Side-chain changes in a nanobody against DndE

The target was the DNA sulfur modification protein DndE: MGFRLKTSIQTKEIFEELGSRMNLKPFALCKLAISISLSNSEPIENYESIDNNGLELNRQTITNQYDTLFKTLLEQHAGRHLSDDEYFPNQVKLHIDRGALMLKNRYNYSSNLEHFITQIVQENNNL

The starting nanobody binder, numbered sequentially along its chain, was: EVQLVESGGGVVQPGGSLRLSCVASRIDIRYYPMAWYRQTPGNQRDWLATIFGSGRTKYADSVKGRFTVSRDNAKNTVYLQMNSLRPEDTALYYCRDTVLHYWGQGTLVTVSS

Backbone model:
Amino acid sequence: MGFRLKTSIQTKEIFEELGSRMNLKPFALCKLAISISLSNSEPIENYESIDNNGLELNRQTITNQYDTLFKTLLEQHAGRHLSDDEYFPNQVKLHIDRGALMLKNRYNYSSNLEHFITQIVQENNNL
Amino acid sequence: EVQLVESGGGVVQPGGSLRLSCVASRIDIRYYPMAWYRQTPGNQRDWLATIFGSGRTKYADSVKGRFTVSRDNAKNTVYLQMNSLRPEDTALYYCRDTVLHYWGQGTLVTVSS
């Protein structure tokens, strides 16, 4: 079981941009990225990260006291049990990297922060 | 707005070949797994092939060995090489980004004598 993960370079760049513009820390952006990725019905196994050369984050910073909840949500999305290694860092990294792309797209087409947050909430409710 | 534009469809005899193209705008296909689907009238869209950011590919059993997906990252374009075409391959062919779920308008392939 790993304690750290590295994002893709693309995720690092997205989080630096969004973090600066919205005054959000990388760990908050990780939670948002995972949340929006979970709203995507495409199996996470059909996504691949291009690299491991981005941000290095530890498990406690990403999931904190909600690690069991995150694992349950990822298992529900996958439709099966996940071993600890498959859950972290493997699938968590994939959801962060896929979610970062989704967050960037929503941000580019949102008129302001309030609209951006509303779109993310609406997409999760429509799952 | 993300746009996907398919081209290369046409009429071809059984046993023939076609190469379809899908040009993507406003996404970098290196980071977005891209897929090909096809649809016949009255049916759901059927998944055919996916190409991932790494270049790894997956194929549906119905087309494995006959169809090859590829890409040109510099042109932001995904291709579907279709060989040994059969009448049952007649369909409207779509490309799709599998992260944001945008679809193209499709390109028609007709395989007939």

All structures and binding outcomes here are computed predictions, with no affinity measurements behind them.

The first mutant combined F52H, R56Y and Y102L, and was predicted to diminish binding greatly. In the binder's CDR2, R56 had formed a salt bridge with target E48, whereas the uncharged tyrosine lay against target I50. H52 still met target E48 but no longer N46, and L102 in CDR3 made no lasting contact. The binder shifted, and although its K58 took up a salt bridge with E48, its CDR1 lost packing on target Y47, I50 and L101. The starting design was retained.

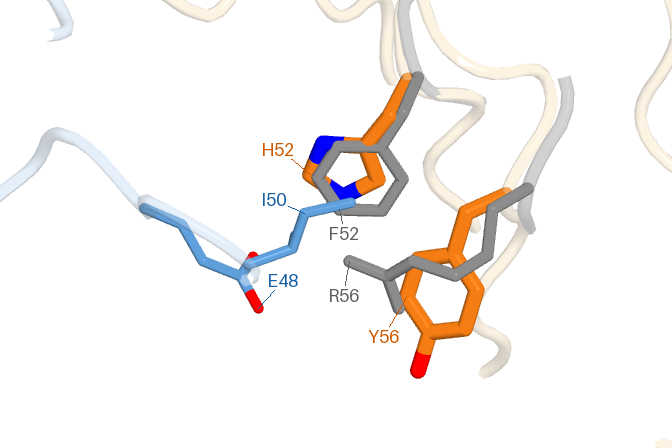
F52H and R56Y near target E48 and I50, with the old binder laid onto the new pose, old side chains gray, new ones orange and target residues blue. The close-ups each come from a single predicted structure, whose polar contacts are dashed; the description keeps to bonds found in a majority of the models.

For Y31L, K58I and H101T, the predicted effect was negative. The tyrosine in CDR1 had spanned target Q10, I50 and L101, but the smaller leucine only grazed Q10. The binder's I58 could pack on target N46 but not hydrogen-bond to it as lysine had, and T101 in CDR3 gave up the histidine's bond to target N40. New hydrogen bonds elsewhere, to target E42 and N40, apparently did not compensate.

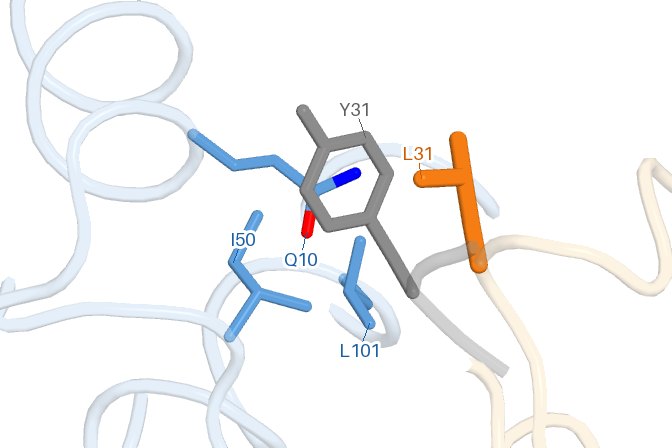
Y31L with target Q10, I50 and L101.

Y32H, F52R and L100F together were also predicted to diminish binding. The binder's H32 stayed on target L101, R52 added a hydrogen bond to the backbone of target E45, and F100 extended the leucine's packing on target M102 and N105 to L101. The cost may have arisen nearby, where binder Y31 left target L101 and binder K58 lost its bond to target N46.

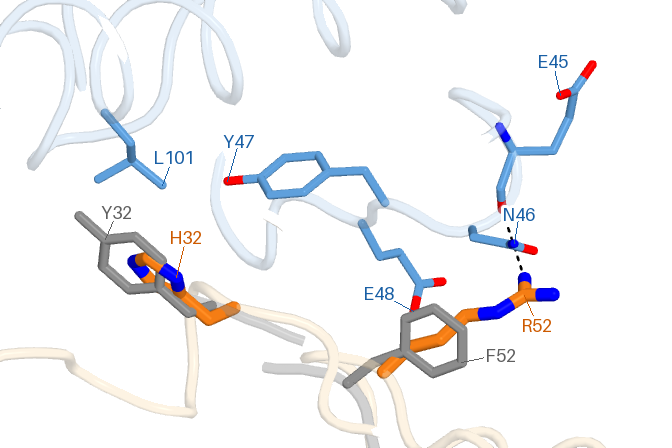
F52R and Y32H with target E45, N46, E48 and L101.

The mutant carrying G53P, T98L and H101N was predicted to boost binding. In CDR3, the longer leucine reached target N46 as well as E42, on which threonine had packed, and asparagine preserved the histidine's hydrogen bond to target N40. P53 only brushed target E48 and I50, though proline may have stiffened CDR2. Binder Y31 lost its packing on target L101. No single change could be credited, and all three were carried forward in the best design so far.

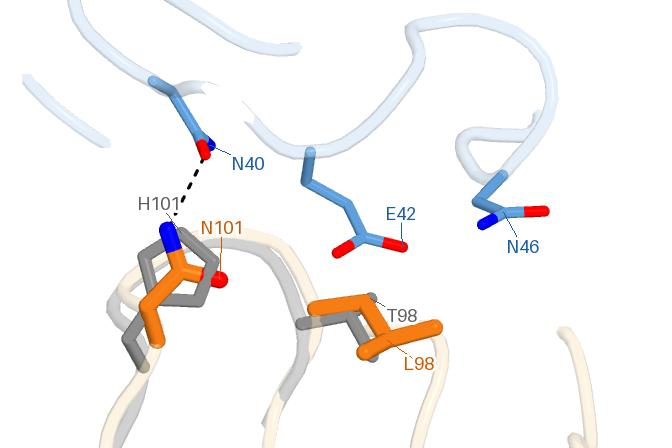
T98L and H101N with target N40, E42 and N46.

Adding P33H, F52Y and L100D had a negative predicted effect. The binder's H33 gained a bond to the backbone of target E48, while Y52 lost contact with target N46. D100 formed a salt bridge with target R106 but abandoned M102, a nonpolar partner better suited to leucine. On either side of it, binder V99 left target Y47 and R98, and binder N101 lost its bond to target N40, suggesting that the new charge pair came at the expense of CDR3's fit.

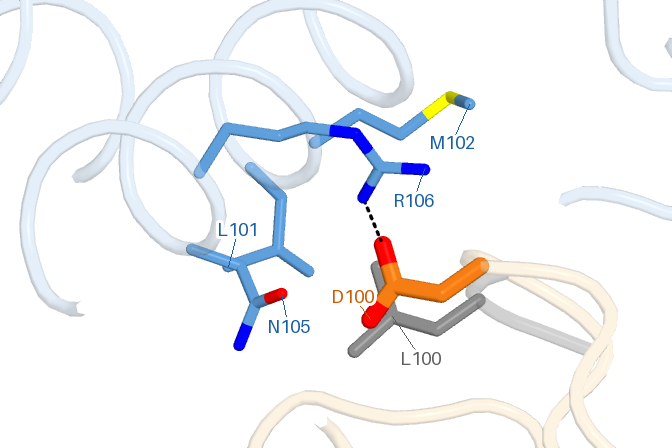
L100D with target L101, M102, N105 and R106.

With Y31F, F52S and V99L, the predicted effect was strongly negative, and the binder could not be placed reliably. Its V99 had bonded through the backbone to target N40 while nestling against target Y47, R98 and L101. Leucine may have been too long for that space, although serine also removed the ring that had covered target N46 and E48.

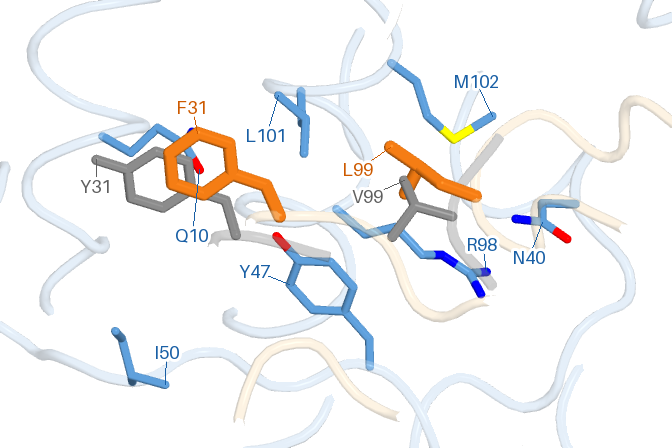
V99L and Y31F with target Q10, N40, Y47, I50, R98 and L101.

Y31S, S54K and N101A were predicted to diminish binding. The binder's S31 hydrogen-bonded to target Q10 but no longer covered I50. In CDR2, K54 exchanged the serine's bonds to target E48 for packing and a backbone bond at target I50. Alanine had no polar side chain to offer target N40, and binder Y32 came away from target L101.

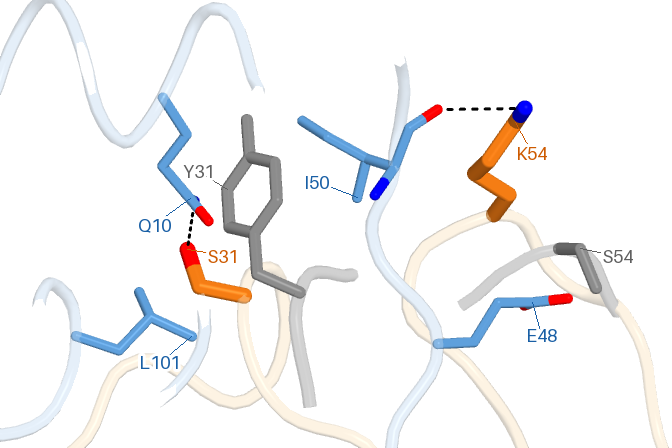
Y31S and S54K with target Q10, E48, I50 and L101.

A steep fall in predicted binding followed P33A, F52P and L100F, and no dependable model of the complex emerged. The changes affected the binder residues resting on target Y47, on N46 and E48, and on M102 and N105, respectively. F100 had been accommodated in an earlier mutant, which cast more suspicion on the other two, particularly a proline that could distort the CDR2 backbone.

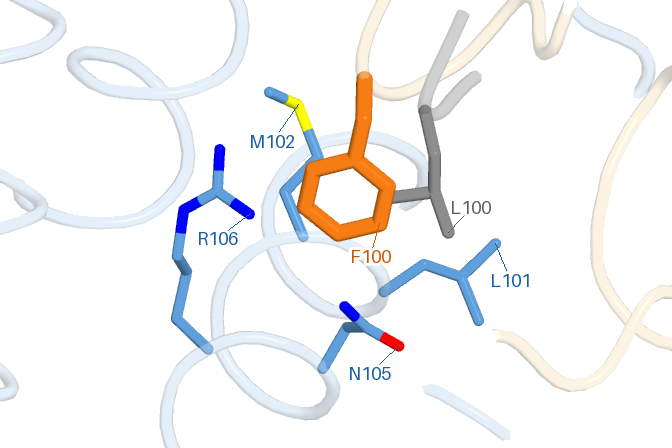
L100F with target L101, M102, N105 and R106.

Y31F, Y32F and K58L were predicted to diminish binding sharply. Both CDR1 rings stayed engaged: F31 met target Q10 and L101 instead of Q10 and I50, and F32 remained on L101. The binder's L58 lost what had become only a faint touch on target N46. These modest differences did not explain so large an effect.

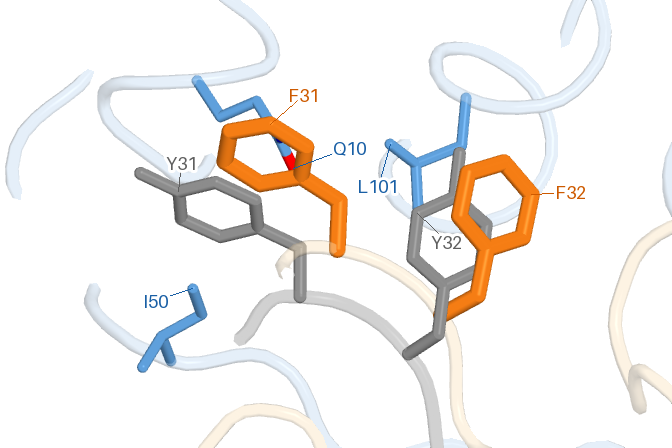
Y31F and Y32F with target Q10, I50 and L101.

The predicted effect of F52T, V99Y and L100P was severely negative, leaving the binding position unresolved. Tyrosine put a large ring where the binder's compact valine had sat against target Y47, R98 and L101. Proline next door could have bent the backbone that bonded to target N40, while threonine removed the aromatic surface from CDR2.

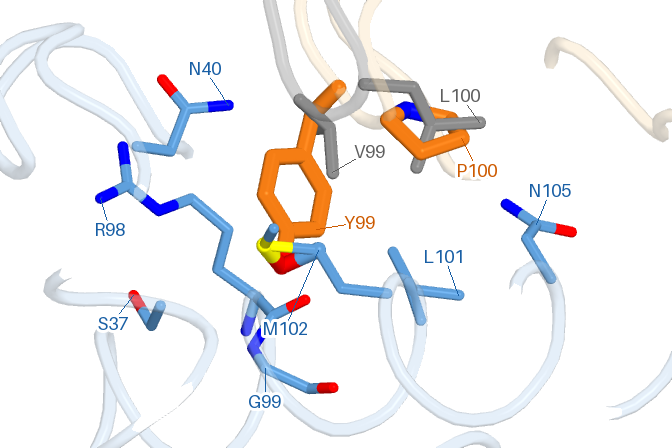
V99Y and L100P with target N40, R98, L101, M102 and N105.

P33A, L98S and N101G were likewise predicted to diminish binding greatly. The binder's A33 no longer packed on target Y47, S98 only skimmed target E42, N46 and R98, and G101 lost the bond to target N40. Each change shortened or removed a side chain, probably leaving the interface underfilled.

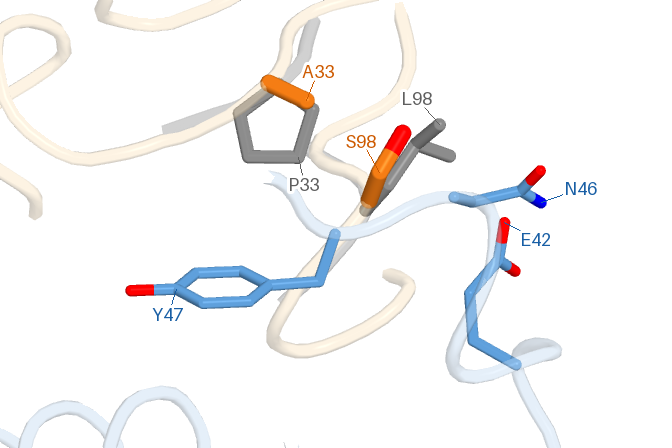
L98S and P33A with target E42, N46 and Y47.

The combination of P33I, R56Y and V99I had a large negative predicted effect and yielded no trustworthy pose. It removed the binder's salt bridge to target E48 and enlarged both residues that had lain against target Y47. Even the one extra carbon of I99 might have crowded the site, but the accompanying changes prevented a firm conclusion.

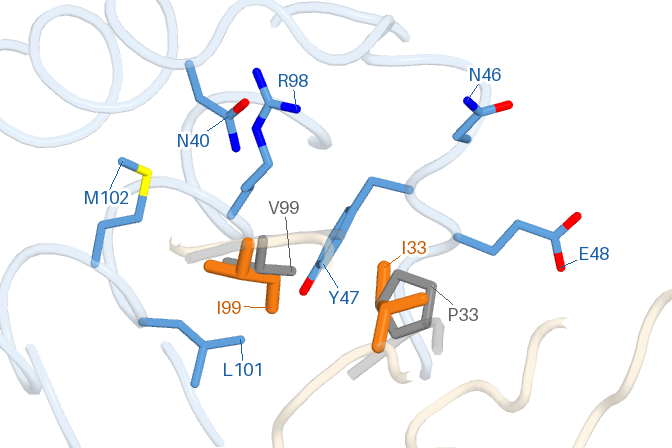
V99I and P33I with target N40, Y47, E48, R98 and L101.

R26E, R56K and L98A were predicted to diminish binding. In CDR1, E26 gained a backbone bond to target N105 and packed on Y109, which arginine had scarcely reached. The binder's K56 kept the salt bridge to target E48. A98 gained a backbone bond to target N40 but fell short of N46, and its neighbours V99 and N101 lost their hold on target L101 and N40, respectively. Binder S54 also lost a bond to E48, and these losses seemed to outweigh the gains.

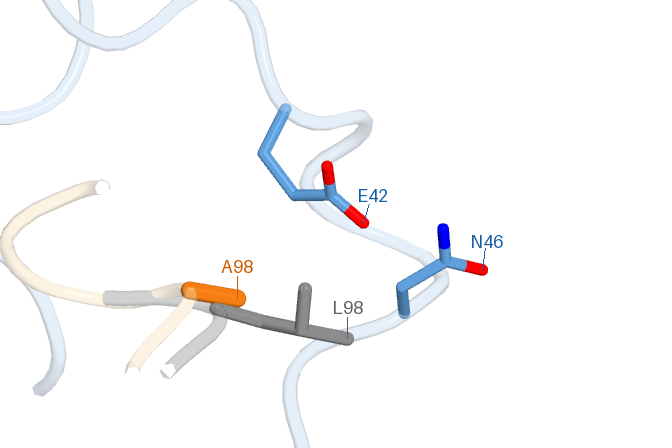
L98A with target E42 and N46.

For R96P, L98I and Y102F, all in CDR3, the predicted effect was strongly negative. Proline could not replace the salt bridge between binder R96 and target E42. I98, which branches closer to the backbone than leucine, only brushed target N40, E42 and N46, and F102 made no steady contact. CDR1 gained bonds to target L101 and N105, but CDR2 loosened at N46 and E48. The lost charge pair was a plausible major cause.

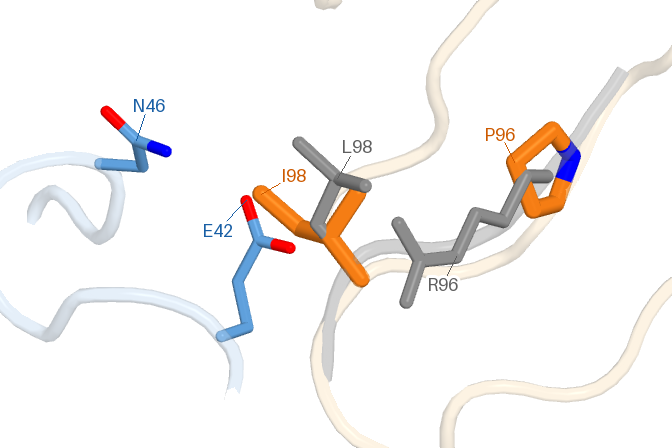
L98I and R96P with target E42 and N46.

Y31F, F52Y and L100W were predicted to diminish binding drastically, with no reliable placement of the binder. F31 and Y52 had each appeared in a mutant that still docked, so tryptophan was the likeliest suspect. Its double ring may have been too bulky to lie against the helix bearing target M102 and N105.

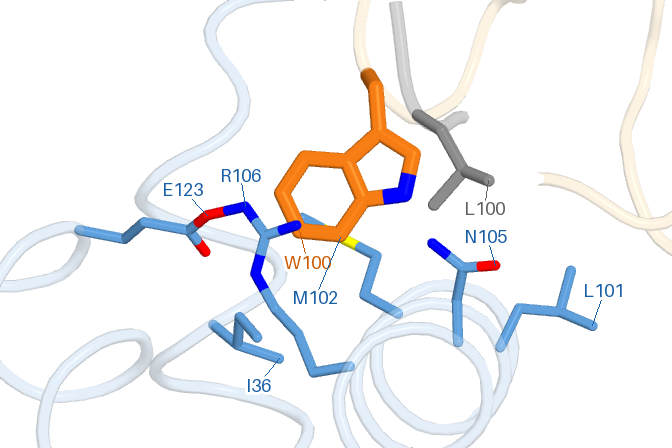
L100W with target L101, M102, N105 and R106.

Changing consecutive CDR3 residues with L98T, V99L and L100F had a heavily negative predicted effect, and the pose again became uncertain. Threonine gave back the leucine's reach toward target N46, while the other two added bulk facing the helix that carries target R98, L101 and M102. Since T98 and F100 had docked together before, enlargement of binder V99 was the more probable obstacle.

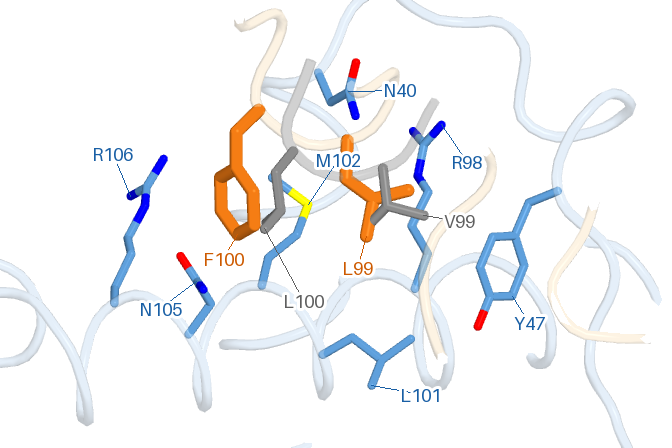
V99L and L100F with target N40, Y47, R98, L101, M102 and N105.

R26L, F52L and Y102D were predicted to diminish binding. The binder's L26 and D102 lost only marginal contacts with target Y109 and N105. L52 still packed on target E48 but no longer on N46, suggesting that the flat phenylalanine ring suited this loop of the target better.

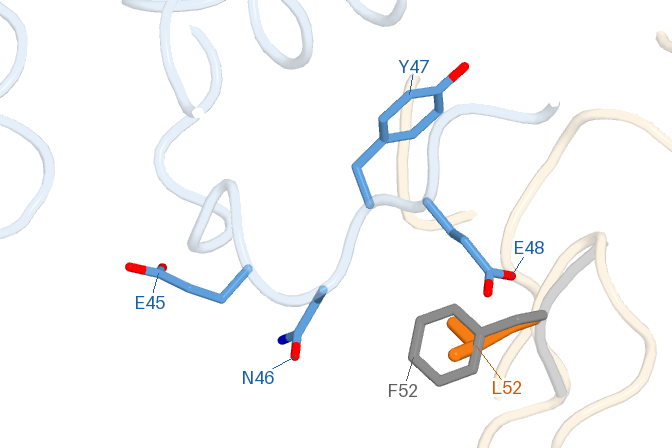
F52L with target E45, N46, Y47 and E48.

S54G, L98F and N101F had a markedly negative predicted effect and produced no convincing arrangement of the two chains. Glycine removed the binder hydroxyl that had bonded to target E48, and F101 could not supply the asparagine's bond to target N40. Two new rings in CDR3 may also have crowded the target around N40, E42 and N46.

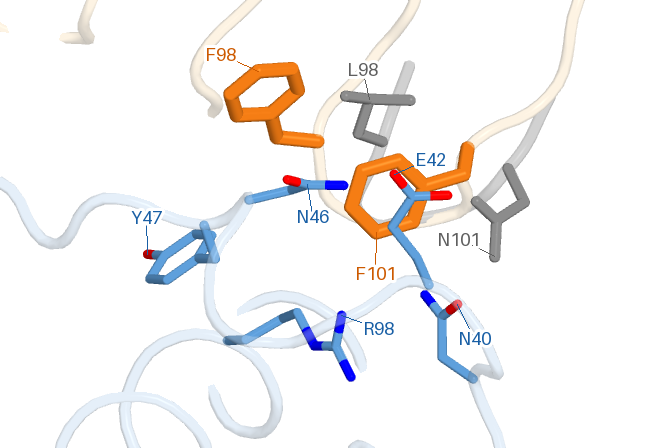
L98F and N101F with target N40, E42, N46, Y47 and R98.

The mutant with R26T, Y32F and S54E was predicted to boost binding. The binder's T26 bonded through its backbone to target N105 and packed on Y109, and F32 extended the tyrosine's packing on target L101 to N105. E54 gave up the serine's bonds to the like-charged target E48 and lay against I50. The pose shifted: binder K58 formed a salt bridge with E48, P53 settled on I50, and Y31 traded packing on target Q10 for a backbone bond, while P33 left target Y47 and F52 left N46. F32, and contacts like those of T26, had also appeared in poorer mutants, so the benefit seemed to depend on the combination. All three changes were kept.

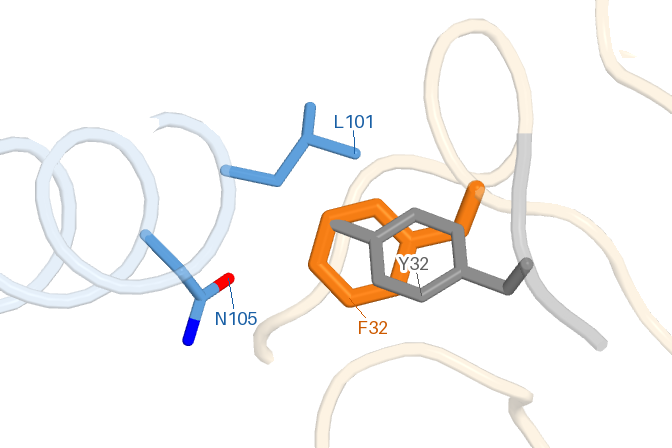
Y32F with target L101 and N105.

This mutant was the best design overall, with a confidently modelled interface and far stronger predicted binding than the start. It carried R26T, Y32F, G53P, S54E, T98L and H101N: EVQLVESGGGVVQPGGSLRLSCVASTIDIRYFPMAWYRQTPGNQRDWLATIFPEGRTKYADSVKGRFTVSRDNAKNTVYLQMNSLRPEDTALYYCRDLVLNYWGQGTLVTVSS

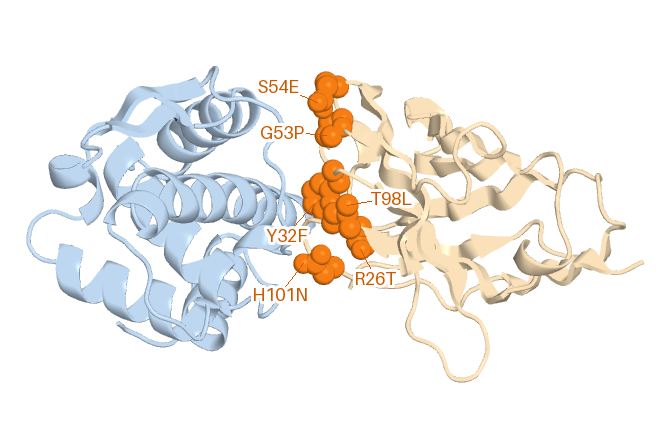
The whole final complex, with the target pale blue, the binder pale orange and the side chains that differ from the start as orange spheres.

Although no change was tested alone, the predictions favored positive charge facing the target's acidic loop residues, with binder R96 on E42 and binder R56 and K58 on E48. Target N40 was best served by the backbone of binder V99 and a hydrogen-bonding side chain such as asparagine at binder position 101. The target's helical face favored nonpolar groups of the right size, with binder V99 and F32 on L101 and binder L100 on M102, bordered by binder T26 at N105 and Y109. Toward target Q10, E48 and I50, the favored binder residues were Y31, F52, P53 and E54, and leucine was preferred at binder position 98.

The predictions argued against enlarging binder V99, putting a ring, proline or acid in place of L100, replacing Y31, P33 or F52, and removing the charges at 56 and 96. A new hydrogen bond or salt bridge was generally not favored when it came with a looser fit of CDR3 against the target.